Engineer: The target is FAD assembly factor SdhE from Methylococcaceae, possibly just one domain of it: MSKTDKQLRWRCRRGSREMELMLMGYLEHGYQHAPAAVQTAFRRLLELPEDQLQRCLLGQQSGIDAELAALVQQIRTAFSAGA

The starting nanobody, numbered sequentially along the chain, is: QVQLQESGGGLVQAGGSLRLSCAASGSIFVIPRMGWYRQAPGKLRELVAAINMFRRTKYADSVKGRFTISRDNAKNTVYLQMNSLKAEDTAVYYCNANLGIDLSTVDYWGQGTQVTVSS

Modelled complex:
């Protein structure tokens, strides 16, 4: 695991267990296989204010651009798909 | 647009095994959820197994312990290992992919592959 990957794992930590599982799950299973543009979007997602990130992942999406919205939709779909 | 290509179906004796594969193309994302459904003549299509990108799985009660779903996220490919096959497993098996795109497009489906289990 690269130095950057270790930093990203640390940045996935959150006060909400559910949010942490969603972010760390994507980092572990999706991020390394994603194109560079999507990887950049994930890093941007991690920099959102905590309340905005919570609304995006656990509530209604708001105040984010189309690239972040698409990524959030993928993460939510993967996490909530009941498997 | 996502395209799904299934393989591995065929005729097998009861108690035998088959391995189904389904490769998805046309998505730049790791597909959030992939799975297998089946439909026997005169019956409704039913879920057999599903797997999300985090590799968590769900199985129909009728196949638990006999079937194993797995995936390769790098290839956007899902597999179904089918062991201890029974006559009631005879059906057309369909691959499914759900990308989590908006209300206008929910799921993609393969063309189906026939699995026939002889007694």
């Amino acid at each position: 695991m690269s130095k950057t990957d270790k930093q990203l794992r640390w940045r996935c930590r959150r006060g909400s267990r559910e949010m942490e599982l969603m972010l760390m799950g994507y980092l572990e299973h999706g991020y390394q296989h994603a194109p560079a543009a999507v990887q950049t979007a994930f890093r941007r997602l991690l920099e959102l204010p905590e309340d905005q990130l919570q609304r995006c992942l656990l509530g209604q999406q708001s105040g984010i651009d189309a690239e972040l919205a698409a990524l959030v939709q993928q993460i939510r779909t993967a996490f909530s798909a009941g498997a | 647009q996502v395209q799904l290509q299934e393989s591995g179906g065929g005729l097998v004796q009861a108690g035998g095994s088959l391995r189904l594969s389904c490769a998805a193309s046309g998505s730049i994302f790791v597909i959030p959820r992939m799975g297998w459904y089946r439909q026997a003549p005169g019956k409704l299509r039913e879920l057999v197994a599903a797997i999300n990108m985090f590799r968590r799985t769900k199985y129909a009660d009728s196949v638990k312990g006999r079937f194993t779903i797995s995936r390769d996220n790098a290839k956007n490919t899902v597999y179904l290992q089918m062991n201890s096959l029974k006559a009631e497993d005879t059906a057309v098996y369909y691959c499914n992919a759900n990308l989590g795109i908006d209300l206008s497009t929910v799921d993609y489906w393969g063309q189906g592959t026939q699995v026939t289990v002889s007694s």

Analyst: All structures and changes in binding described here are computed, not measured.

Engineer: What does G100L, in the binder's CDR3, do?

Analyst: Predicted affinity is essentially unchanged. The glycine only grazes the target's Q73 and T77, whereas leucine rests against Q73 and makes a backbone hydrogen bond to Q74. The binder's N52 also gains packing and a hydrogen bond at the target's G82. These extra contacts bring no clear benefit, so the starting design remains the incumbent.

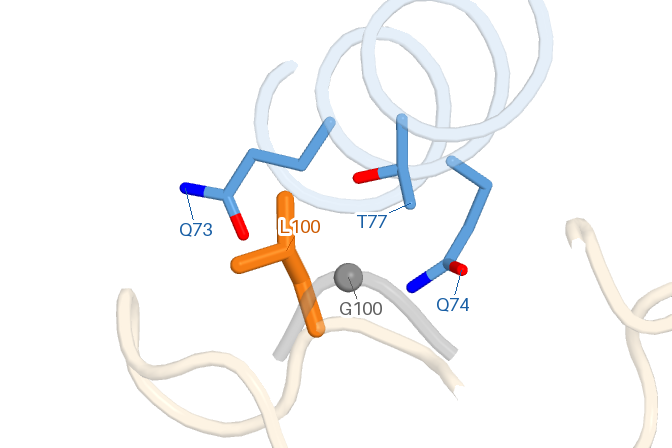
G100L beside the target's Q73, Q74 and T77, with the old side chain in gray, the new one in orange and target residues in blue. The close-ups each come from a single predicted structure, whose polar contacts are dashed; the text follows the consensus of the predictions, so the two can differ.

Engineer: How about F54S, in CDR2?

Analyst: That is predicted to weaken binding greatly. The phenylalanine lies against the target's G25, Y26, H29, A78 and F79, bridging helical stretches far apart in sequence. With serine, no reliable bound arrangement emerges. A small polar side chain probably cannot cover this largely nonpolar, aromatic patch, and F54 stays.

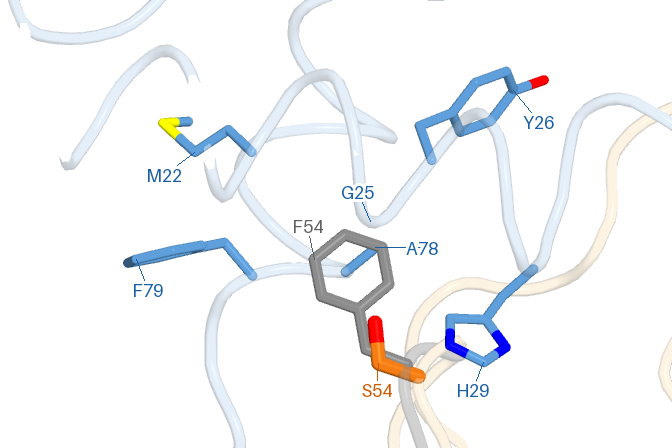
F54S with the target's M22, G25, Y26, H29, A78 and F79.

Engineer: The next step pairs R33V in CDR1 with R55G in CDR2. What happens?

Analyst: Predicted affinity increases, and this becomes the incumbent. The binder's R33 has no consistent contact, while valine there settles against the target's T77 and A81. At binder position 55, glycine gives up the arginine's hydrogen bond to the target's H29. A compact hydrophobic group plausibly suits the threonine and alanine methyls, but the substitutions arrive together, so neither can take the credit alone.

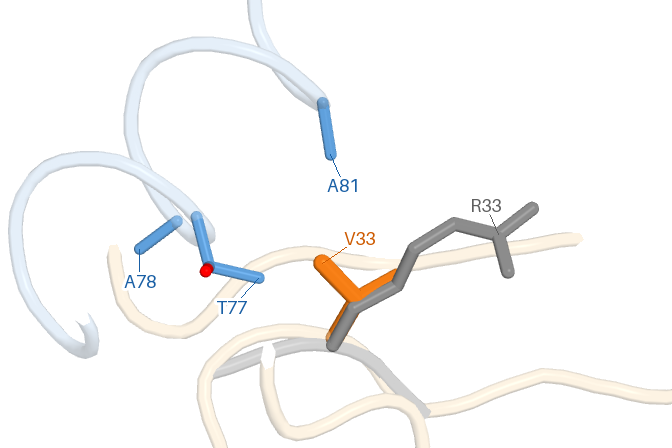
R33V near the target's T77, A78 and A81.

Engineer: And L103G, in CDR3?

Analyst: It is predicted to strengthen binding. The leucine makes no lasting contact with the target, and the glycine just brushes the target's Q73, which hardly explains the gain. Glycine may let the loop adopt a more favorable shape, though that is an inference. L103G joins the incumbent.

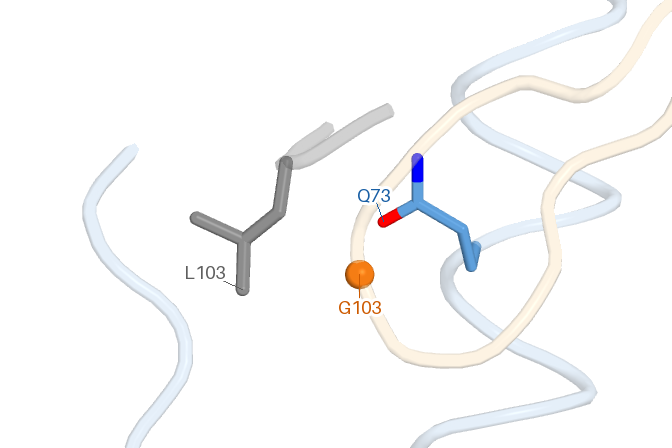
L103G near the target's Q73, with the old binder laid onto the new pose.

Engineer: What comes of V30Y in CDR1 together with G103D in CDR3?

Analyst: Predicted affinity decreases sharply, so both are dropped. In the incumbent, the binder's V30 sits against the target's G30 and H33, and its G103 lightly touches the target's Q73. The variant cannot be placed on the target with any confidence. Tyrosine may be too large for a spot so near the helix backbone, or aspartate may disturb CDR3; this step cannot separate the two.

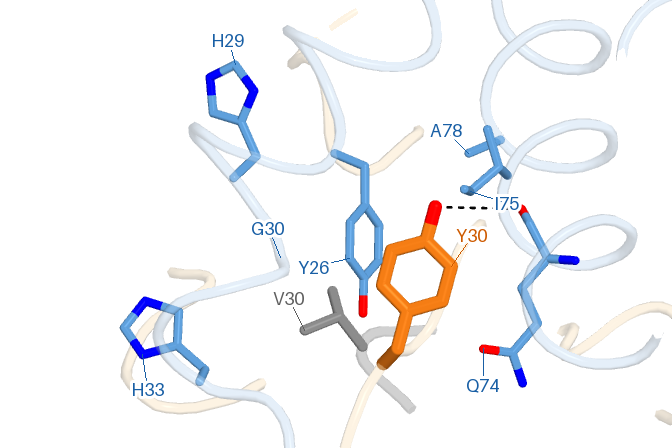
V30Y among the target's Y26, H29, G30, H33, Q74, I75 and A78.

Engineer: What about N98I, near the start of CDR3?

Analyst: Here predicted affinity increases by a large margin, giving a new incumbent. Asparagine and isoleucine both make only glancing contact with the target's T77, so the contacts do not account for it. One possibility is that a branched, nonpolar side chain steadies the base of the loop.

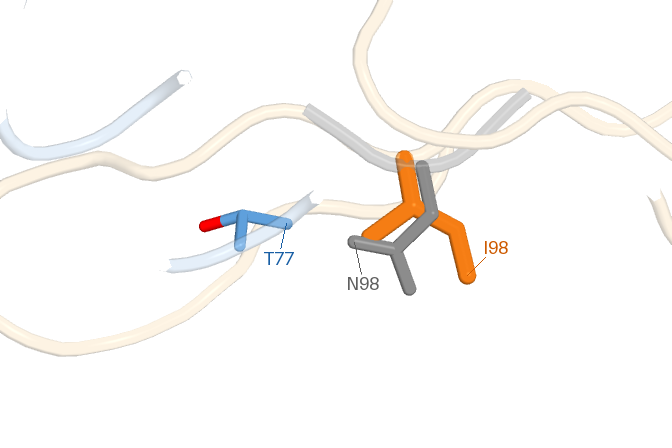
N98I next to the target's T77.

Engineer: How do I28F and V30D, both in CDR1, fare?

Analyst: The pair is predicted to weaken binding severely and is not kept. The binder's I28 touches the target's V38, and phenylalanine adds P35. The binder's V30 rests on the target's G30, whereas aspartate instead lies against the target's H33 and hydrogen bonds to it. The cost of shielding a charge from water could outweigh that bond, although the phenylalanine might also contribute.

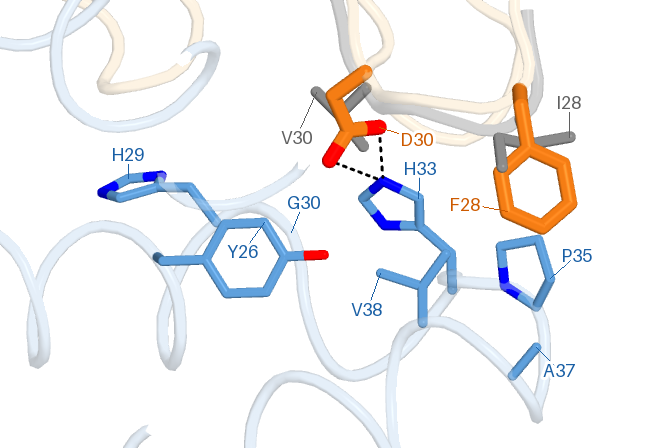
V30D and I28F with the target's Y26, H29, G30, H33, P35, A37 and V38.

Engineer: Take I28M on its own. What is the result?

Analyst: Predicted affinity holds about level. Methionine leans on the target's V38 just as isoleucine does, which suggests that this contact needs no particular branching. The incumbent keeps I28.

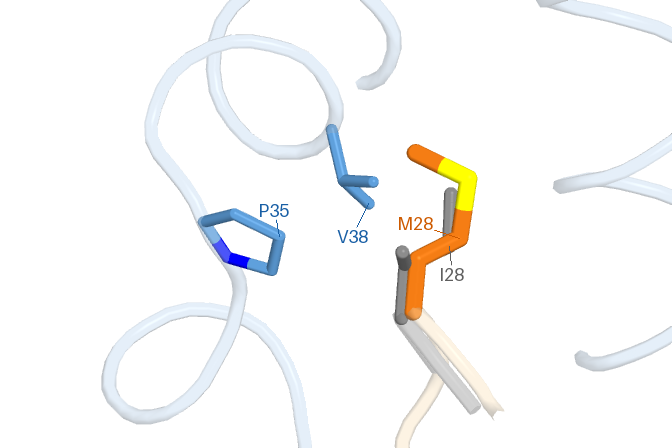
I28M beside the target's P35 and V38.

Engineer: And R56V, in CDR2?

Analyst: No real change in binding is predicted, and R56 stays. Arginine and valine both lie against G82, near the target's C-terminus. Since the contact survives without the positive charge, that charge seems to contribute little.

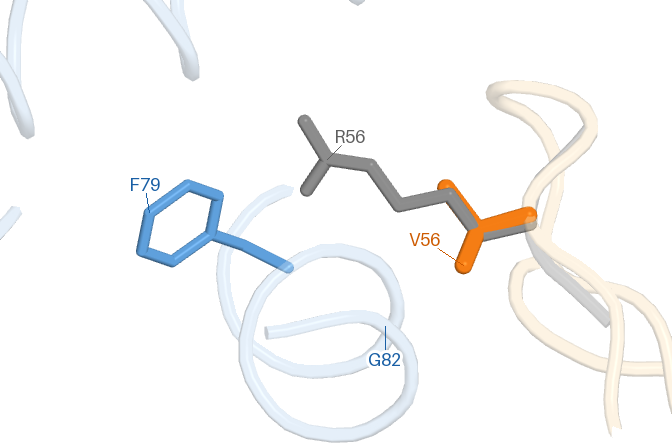
R56V near the target's F79 and G82.

Engineer: What if F29M in CDR1 is combined with F54M in CDR2?

Analyst: Predicted affinity decreases steeply, leaving the incumbent in place. Each methionine keeps the phenylalanine's partners on the target: V38, A70, L71 and Q74 for binder position 29, and G25, H29, A78 and F79 for position 54. Nearby, the binder's I28 shifts from the target's V38 to P35, and its M53 picks up the target's H29.

Touching the same residues need not mean fitting them equally well. A flat, rigid ring probably covers these surfaces better than a flexible chain, but I cannot say which substitution costs more.

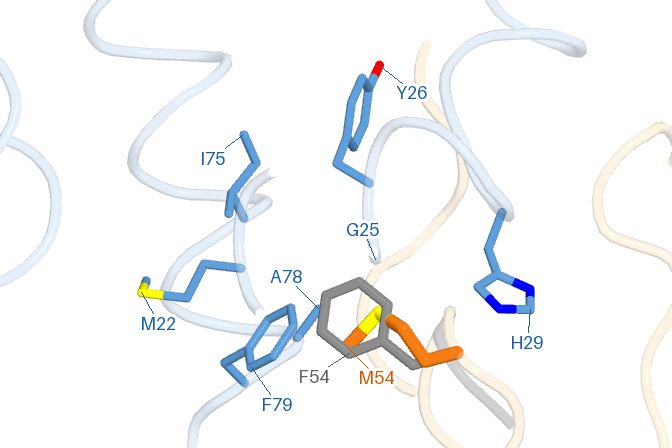
F54M with the target's M22, G25, Y26, H29, I75, A78 and F79.

Engineer: How does F29N in CDR1 with G100D in CDR3 compare?

Analyst: A large loss of affinity is predicted, and neither is carried forward. Where the binder's F29 nestles among the target's V38, A70, L71 and Q74, asparagine only skims P35, V38 and Q74. The binder's G100 has a backbone hydrogen bond to the target's Q74 in this incumbent; aspartate trades that for contact with Q73 and a hydrogen bond to T77.

The binder's I28 and V30 also lose their packing on the target's V38 and G30, though V30 gains a backbone hydrogen bond to the target's Q74. Stripping the ring from a hydrophobic patch is a plausible cause, but the aspartate's share is unknown.

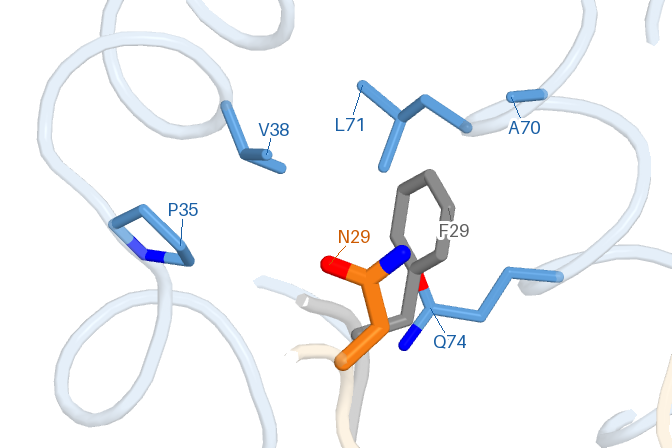
F29N near the target's P35, V38, A70, L71 and Q74.

Engineer: What follows from M53E in CDR2 plus G100Q in CDR3?

Analyst: Together they are predicted to weaken binding drastically. The incumbent's M53 lies on the target's Y26 and A78, and its G100 backbone bonds to the target's Q74, while the variant has no dependable docked position. Leucine is tolerated at binder position 100 in an earlier design, so I suspect the charged glutamate on a nonpolar surface, without being able to clear the glutamine. Both are discarded.

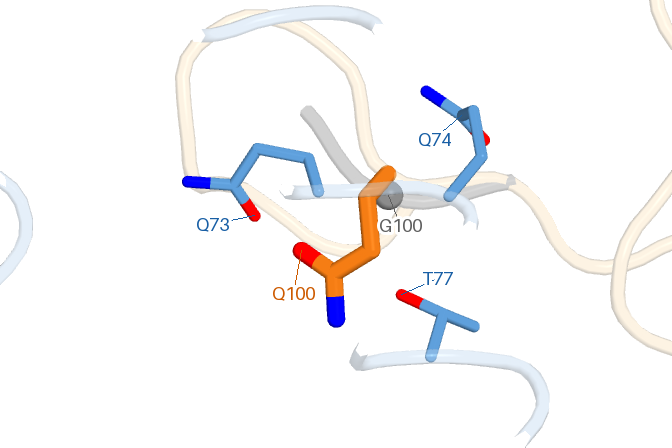
G100Q by the target's Q73, Q74 and T77, with the variant laid onto the earlier design's pose.

Engineer: What does S104Y do in CDR3?

Analyst: It leaves predicted affinity about where it is. Serine is marginally in touch with the target's Q73, and tyrosine finds no steady partner. An aromatic ring presumably adds little without a surface to rest on, and the incumbent retains S104.

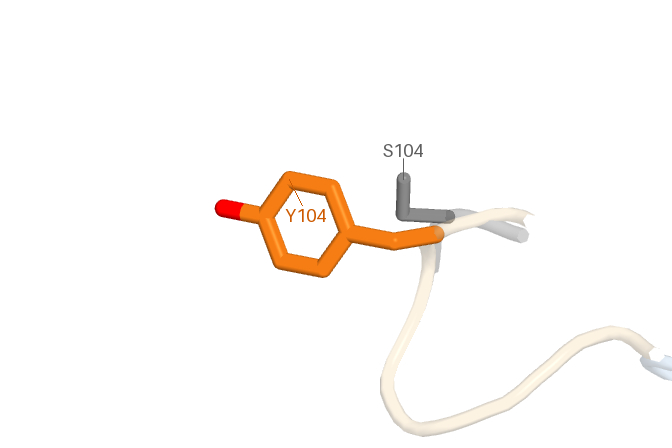
S104Y, with no target residue close enough to be drawn.

Engineer: And G103F, next door?

Analyst: Predicted binding is much the same, so the glycine stays. Phenylalanine exchanges glycine's faint contact with the target's Q73 for packing against Q61. Because a large ring does about as well as glycine, the earlier gain from removing leucine is unlikely to be a simple matter of size.

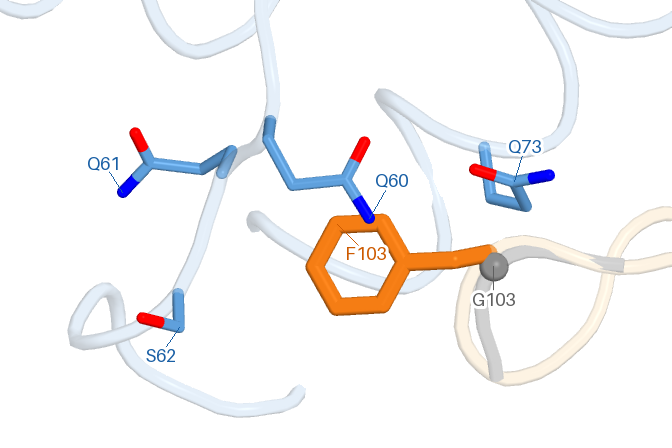
G103F with the target's Q60, Q61, S62 and Q73.

Engineer: How about I28W in CDR1 alongside N52T in CDR2?

Analyst: The net predicted change in affinity is negligible. Tryptophan extends isoleucine's contact with the target's V38 to include P35 and A37. Threonine loses asparagine's packing and hydrogen bond at the target's A78, where the backbone is the acceptor or donor, and touches A81 instead. Both substitutions may be harmless, or a gain may offset a loss. The incumbent stands.

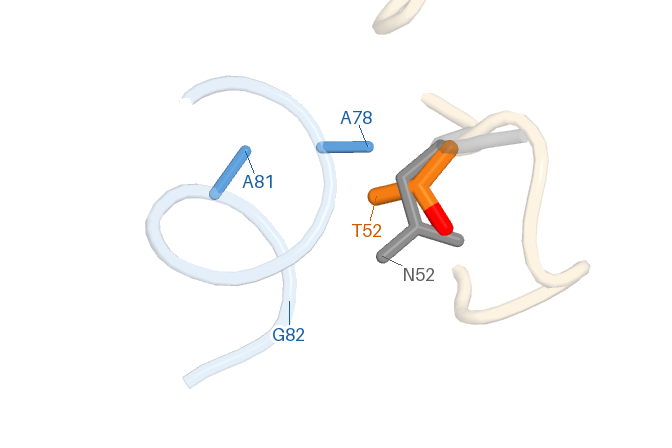
N52T beside the target's A78, A81 and G82.

Engineer: What is the effect of R56F in CDR2 with T105R in CDR3?

Analyst: Predicted affinity barely moves, and neither is adopted. Phenylalanine has a looser contact with the target's G82 than arginine does. At binder position 105, a light touch on the target's T77 becomes an equally light one on A81. Both positions appear to be peripheral.

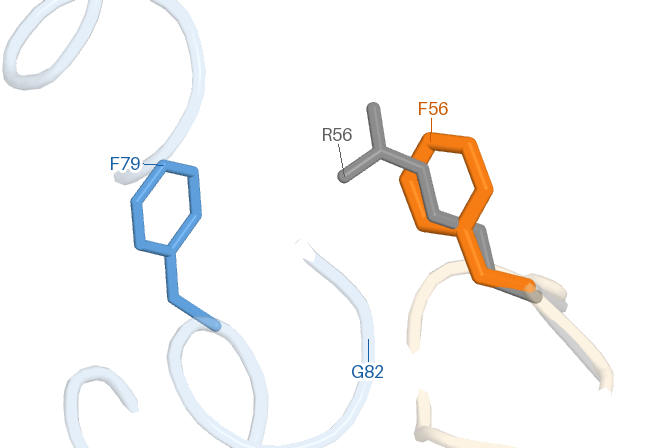
R56F near the target's F79 and G82.

Engineer: And F54T, in CDR2?

Analyst: Predicted affinity decreases, so F54 remains. Threonine still reaches the target's G25, H29 and F79 but loses A78, while the binder's M53 gains contact with the target's H29. The loss is milder than that with serine in the starting design. Threonine's extra methyl may preserve some packing, though the two steps begin from different incumbents.

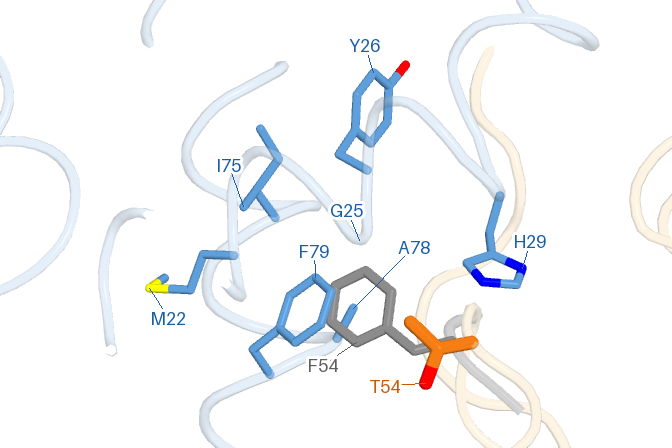
F54T with the target's M22, G25, Y26, H29, I75, A78 and F79.

Engineer: Which design comes out best overall?

Analyst: The incumbent carrying R33V, R55G, N98I and L103G, which has a confidently modelled interface and far higher predicted affinity than the start. Its sequence is: QVQLQESGGGLVQAGGSLRLSCAASGSIFVIPVMGWYRQAPGKLRELVAAINMFGRTKYADSVKGRFTISRDNAKNTVYLQMNSLKAEDTAVYYCNAILGIDGSTVDYWGQGTQVTVSS

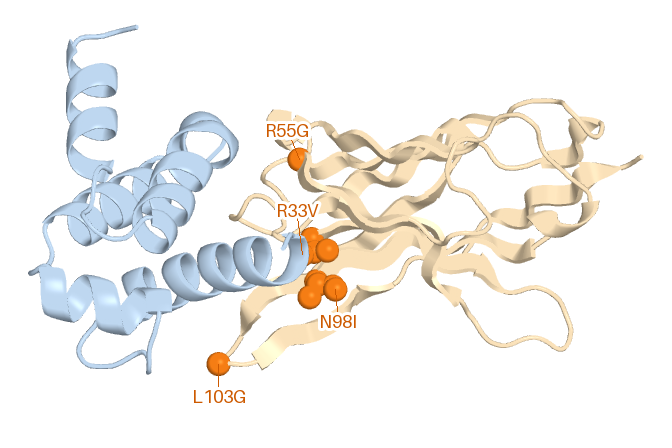
The whole final complex, with the target in pale blue, the binder in pale orange and side chains that differ from the start as orange spheres.

Engineer: What does this target want from a binder?

Analyst: The predictions favor nonpolar coverage of its helices, with aromatic rings at two sites. The binder's F54 covers the target's G25, H29, A78 and F79, and its F29 covers the target's V38, A70, L71 and Q74. The evidence is firmer for F54, since F29 changes only in pairs.

Around them, the favored design has compact side chains at V30, P32 and V33, facing the target's G30, Q74, T77, A78 and A81, and a hydrophobic M53 on the target's Y26 and A78. Hydrogen bonds link the binder's N52 and framework N73 to the backbone of the target's A78 and H29, respectively, and the binder's G100 backbone to the target's Q74. In CDR3, the predictions prefer isoleucine to asparagine at 98 and glycine to leucine at 103, for reasons the contacts leave open.

Binder positions 28, 56, 104 and 105 look permissive. The predictions argue against small polar residues at 54 and, with the caution due to paired substitutions, against losing the ring at 29, adding bulk or charge at 30, or placing a charge at 53.